# Shaping a minibinder against glucose 1-dehydrogenase

The site on this bacterial glucose 1-dehydrogenase posed a mixed chemical problem. Much of it consisted of loops, where nonpolar side chains lay among charges and exposed backbone groups. A binder covering such a surface must bury the oily parts while replacing the hydrogen bonds that polar groups made with water.

Target sequence: MRRLSGKVALITGAGNGLGAATAKLLAEEGAKVIATDIAYESVEKIVEEINKLSKESAIALKHDVSSKKEWLTVVEEGVKTFGPITVLVNNAGILATTKYDQLTYEKWQKAMDINAWGQFVGMQTVIPHMKEAGVGSIINVASIAAVNSSGGLTAYTASKGAVDAMSRAAAVELGEFNIRVNAVVPGTIQTQMLEEAFPTKEIKEASIASQPLKRMGRPIDVAHLVAYLASDESYFTSGTSQLIDGALNVDASSSAAKLT

Starting binder, 81 residues: MDKETKEEMSRLVAAIVTDPENKEKYIKELKSVMKENPEDALRAVFLLIAGIPFPQILMNAFFDFADENGLPSDIEFRYYY

All structures and changes in binding described here were predicted, not measured.

Initially, the binder's first and third helices met the target around F198 and I203, its strand paired with target L95 and T97, and its tail reached target L18 and S143. Each trial made swaps in the best binder so far, called the parent.

## Trial 1: P53→A/F54→Y

The binder received P53→A/F54→Y, and the predicted outcome for binding was essentially no change. In this loop, alanine only grazed target T188, against which proline had rested. Tyrosine lost contact with target L95 but preserved the L153 contact and the backbone hydrogen bond to S150, perhaps explaining the tolerance. The parent was kept.

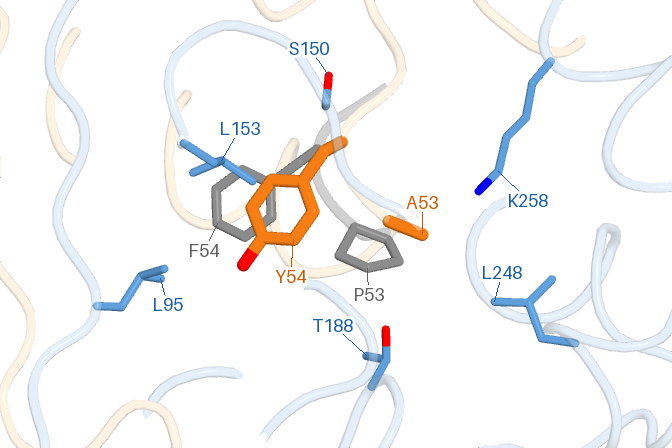
P53→A/F54→Y near target L95, S150, L153 and T188, with old side chains gray, new ones orange and target residues blue. Each close-up shows one of several predicted models, with close polar atoms joined by dashes; some don't hold up in repeat predictions, and the text doesn't count them.

## Trial 2: F46→R/D74→L/R78→V

With F46→R/D74→L/R78→V, binding was expected to fall far below the parent's. Binder F46 had covered target L95 and T97, D74 had formed a salt bridge with target K107, and R78 had lain against target I38. The variant could not be placed reliably and was dropped. Burying a charge and losing a salt bridge were plausible costs.

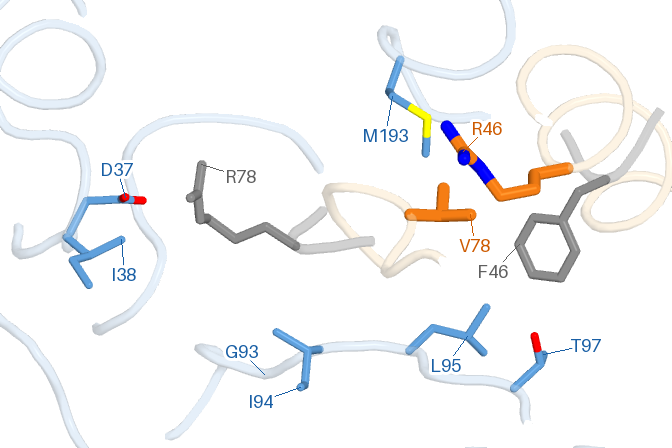
F46→R and R78→V near target I38, L95 and T97, with the variant laid onto the parent's pose.

## Trial 3: K6→P/R11→P/R78→S

K6→P/R11→P/R78→S pushed predicted binding sharply downward. No dependable pose emerged, so the fate of the parent's contacts with target F198 and I38 was unclear. Proline lacks an amide hydrogen and may have disrupted the binder's first helix, although shortening R78 could also have contributed. The parent stayed.

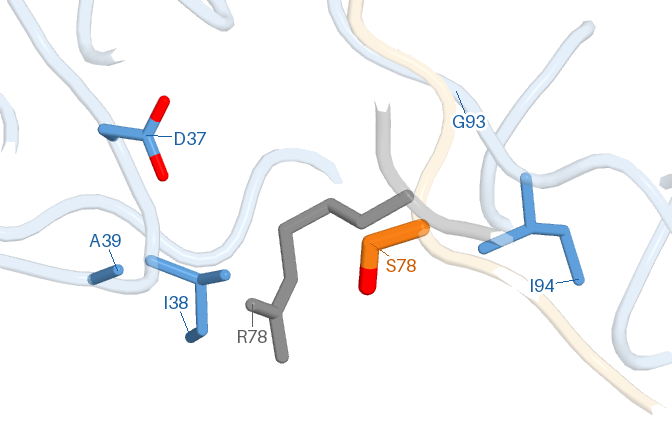
R78→S near target D37, I38 and I94.

## Trial 4: Q56→N/E76→V

Given Q56→N/E76→V, affinity was predicted to decrease. The shorter asparagine lost the hydrogen bond to the backbone of target G151, while valine exchanged a salt bridge with target K110 for contact with I94. The added nonpolar contact apparently did not repay these polar losses, and neither swap was kept.

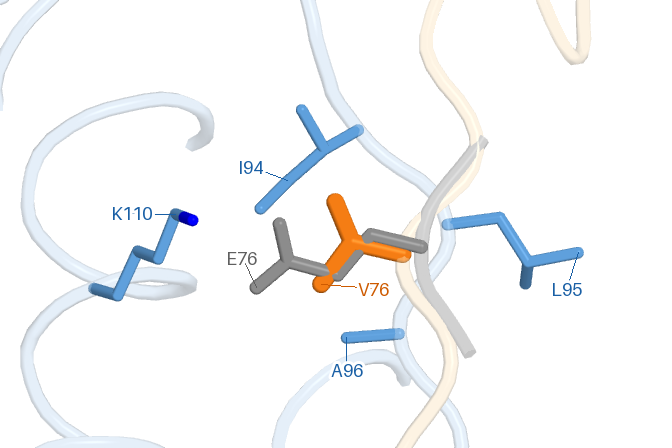
E76→V near target I94 and K110.

## Trial 5: F62→A/Y79→N

What F62→A/Y79→N did to modelled binding was improve it. In the binder's tail, Y79 had leaned on target N16 and D37 and hydrogen-bonded to D37. N79 bonded to N16, D37 and the backbone of G93, suggesting that a compact amide suited this polar corner. Binder position 62 had no lasting target contact before or after, though an indirect effect remained possible. This variant became the parent.

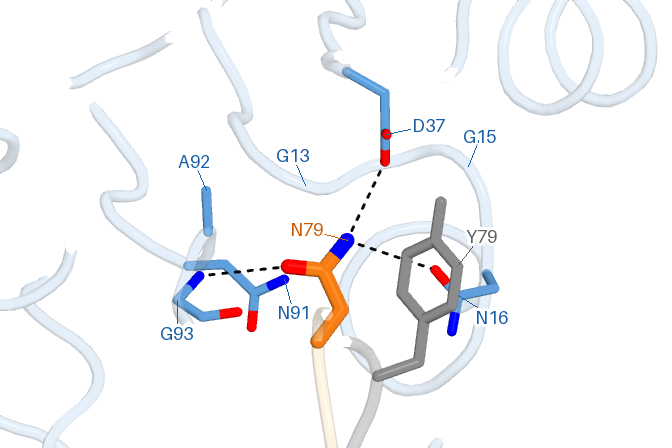
Y79→N among target N16, D37 and G93.

## Trial 6: A50→M/Y81→H

The swaps A50→M/Y81→H were made, and the computed outcome was a decline in binding. Methionine added contact with target T97. At the binder's terminus, however, histidine lost tyrosine's packing against target I189 and its hydrogen bonds to S143 and the P186 backbone, probably for lack of reach. The parent was retained.

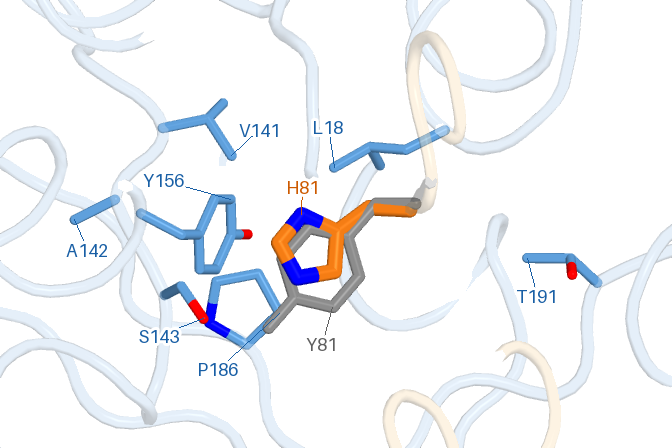
Y81→H near target L18, S143 and P186.

## Trial 7: G51→Y/I52→V/P53→G

Once G51→Y/I52→V/P53→G was introduced, binding was expected to increase over the parent's. Glycine in the binder's third helix had scarcely met the target. Tyrosine nestled against target L194, P199, I203, K204 and M216, and hydrogen-bonded to E195 and, through its backbone, S207.

Binder V52 lay against target I203 and A206, whereas isoleucine had met T188, L194 and S207; binder G53 gave up contact with target L248. Burial of the new ring seemed the likeliest benefit, but its neighbours may have helped position it. All three swaps entered the new parent.

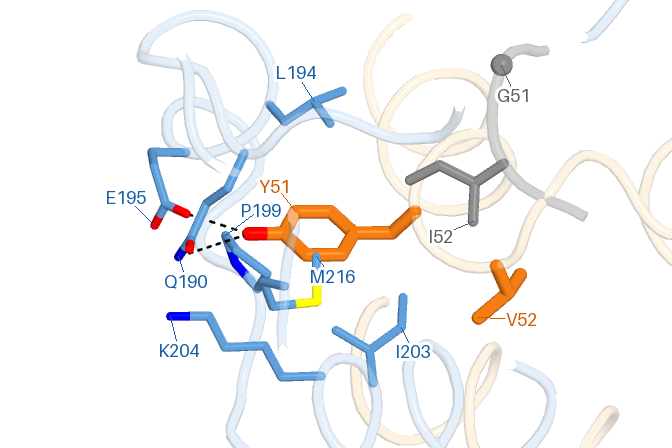
G51→Y and I52→V near target L194, E195, I203 and M216, with the old binder laid onto the new pose.

## Trial 8: L48→V/Y81→F

L48→V/Y81→F moved predicted binding downward. Valine still touched target I203 but no longer reached A197 or P199. Phenylalanine preserved the ring's packing yet, lacking a hydroxyl, lost the hydrogen bonds to target S143 and the backbone of P186 and G187. Either loss could have mattered, and the parent stood.

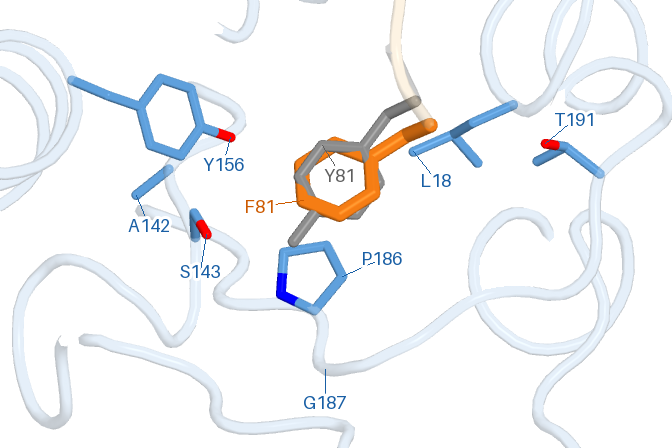
Y81→F near target S143, P186 and G187.

## Trial 9: E7→P/I75→D

In the case of E7→P/I75→D, affinity was expected to decrease. Binder position 7 shifted its contact from target T200 to F198, while position 75 kept its backbone pairing with target T97. These contacts did not explain the decline; proline may have strained the helix, or aspartate weakened the strand. The variant was set aside.

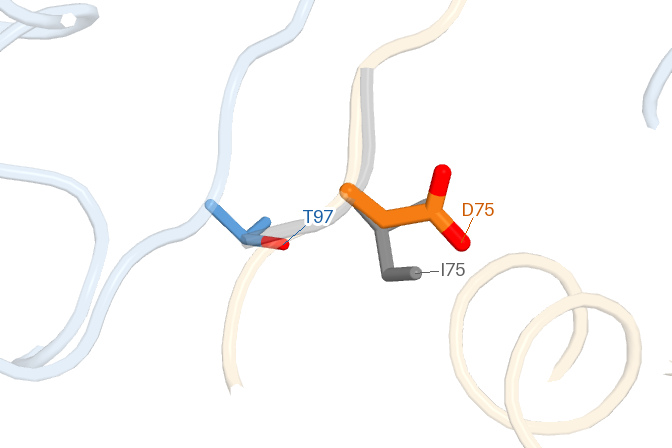
I75→D beside target T97.

## Trial 10: L48→N/F77→I/Y81→R

The effect of L48→N/F77→I/Y81→R was to reduce modelled binding. Asparagine only brushed target A197, P199 and I203, a nonpolar patch that leucine had covered. Isoleucine preserved phenylalanine's contacts with target L95 and M193. Arginine hydrogen-bonded to target S143 and Y156 but lost packing against L18 and I189 and bonds to the P186 and G187 backbone. Binder positions 48 and 81 were thus the likelier causes. The parent remained.

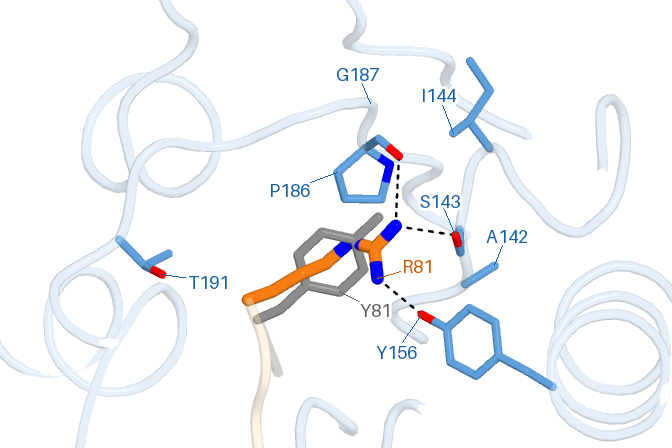
Y81→R near target S143, Y156 and P186.

## Trial 11: S10→V/V52→W

The binder was given S10→V/V52→W, and the predicted result was a large decline in binding. Serine had hydrogen-bonded to the side chain and backbone of target T200; valine could not, and met F198 and I203 instead. Tryptophan kept contact with target I203 and A206 and added S207, but its bulk may have disturbed the fit. Neither swap was carried forward.

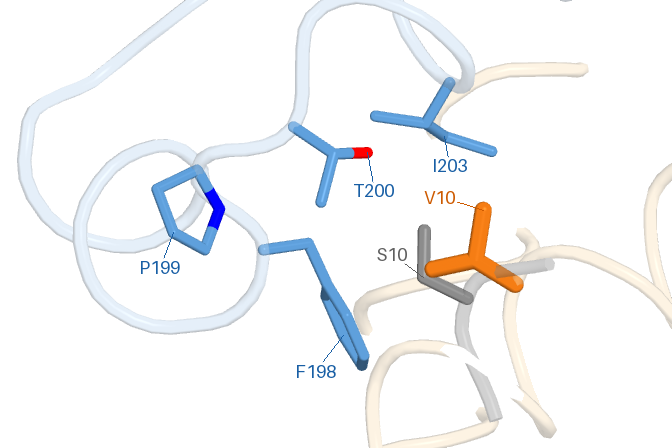
S10→V near target F198, T200 and I203.

## Trial 12: E7→Q/A14→R/Q56→H

With E7→Q/A14→R/Q56→H in place, binding was expected to decrease relative to the parent. Arginine gained a salt bridge with target E205 but left I203. Glutamine made little contact with target T200, and histidine lost the hydrogen bond to target G151. The new charge pair apparently could not offset these losses, so the parent was unchanged.

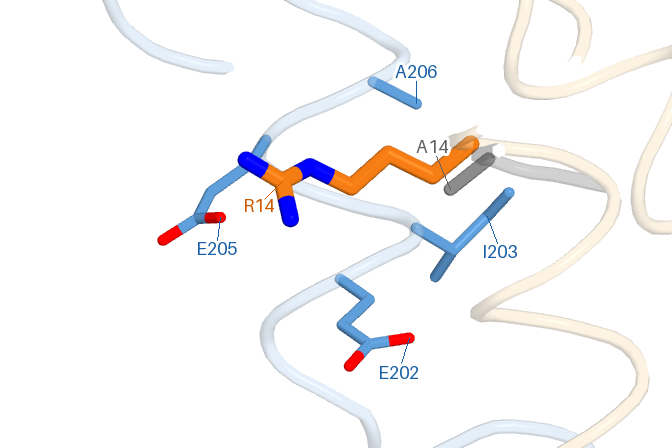
A14→R near target E202, I203, E205 and A206.

## Trial 13: F46→L/Y51→M

F46→L/Y51→M drove computed binding steeply downward. Leucine hardly reached target T97. Methionine kept contact with target L194 and added L95, but lost tyrosine's contacts with P199, I203, K204 and M216 and its hydrogen bonds to E195 and S207. This supported a major role for binder Y51 without isolating it. The parent was kept.

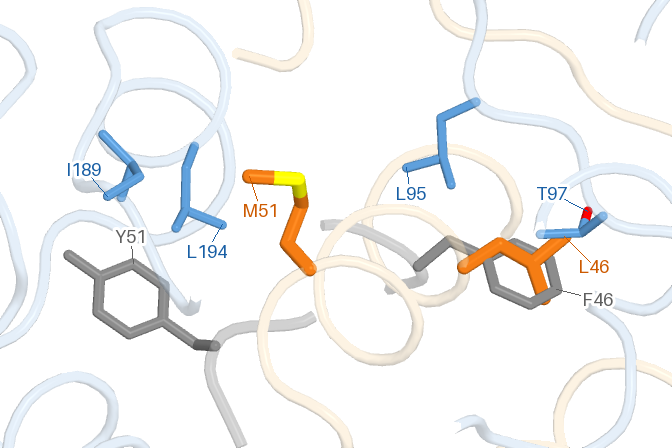
F46→L/Y51→M near target L95, T97 and L194, with the old binder laid onto the new pose.

## Trial 14: S73→A/Y80→P

Following S73→A/Y80→P, affinity was predicted to fall. Alanine removed the hydrogen bond to target Q102. Proline maintained contact with target L95 and added I94, but may have constrained the binder's tail unfavorably. These swaps were not adopted.

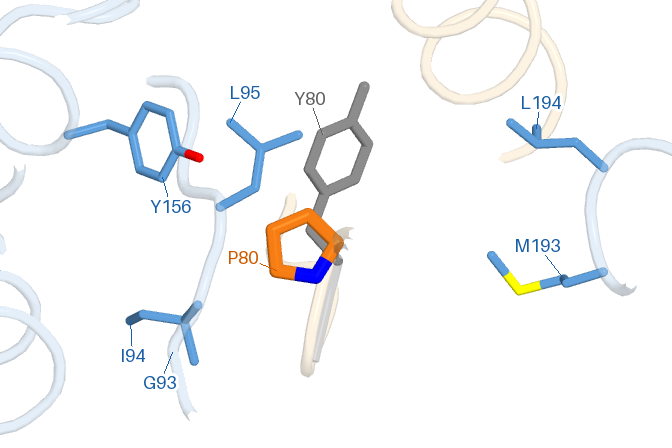
Y80→P near target G93, I94 and L95.

## The final design: G51→Y/I52→V/P53→G/F62→A/Y79→N

The best design combined the swaps of trials 5 and 7. It was predicted to bind far better than the starting binder, with a confidently modelled interface.

Final sequence: MDKETKEEMSRLVAAIVTDPENKEKYIKELKSVMKENPEDALRAVFLLIAYVGFPQILMNAAFDFADENGLPSDIEFRNYY

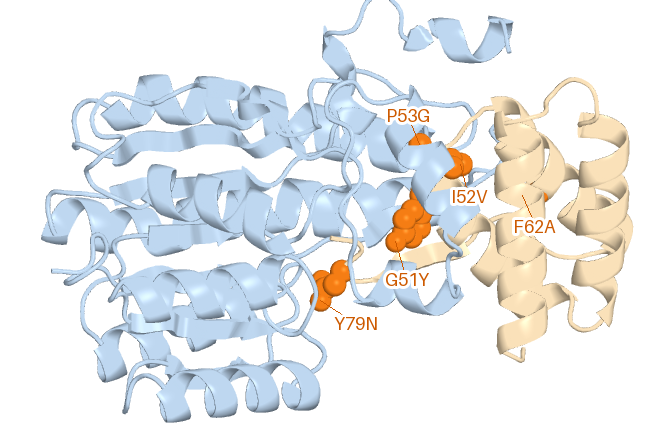
The final complex, with the target pale blue, the binder pale orange and side chains that differ from the start as orange spheres.

## What the predictions favored

Because swaps always came in groups, preferences at single positions remained inferences. The predictions favored tyrosine at binder positions 51 and 81, where a ring could pack while its hydroxyl found a partner. Y51 lay among target L194, I203 and M216 and bonded to E195; Y81 lay against target L18 and I189 and bonded to S143, P186 and G187. A compact amide at binder position 79 suited target D37 and G93, and leucine at 48 spanned target A197, P199 and I203.

Around these anchors, the favored binder paired its strand with target L95 and T97 and kept salt bridges from D74 and E76 to target K107 and K110. Its S10, Q56 and S73 supplied hydrogen bonds to target T200, G151 and Q102, respectively.

The predictions disfavored variants that replaced either anchoring tyrosine, shortened L48, replaced F46 or R78, or removed those polar partners. Proline in the first helix or tail and tryptophan at position 52 also accompanied weaker predicted binding. Overall, the modelled target favored side chains that covered its nonpolar patches while satisfying the polar groups beside them.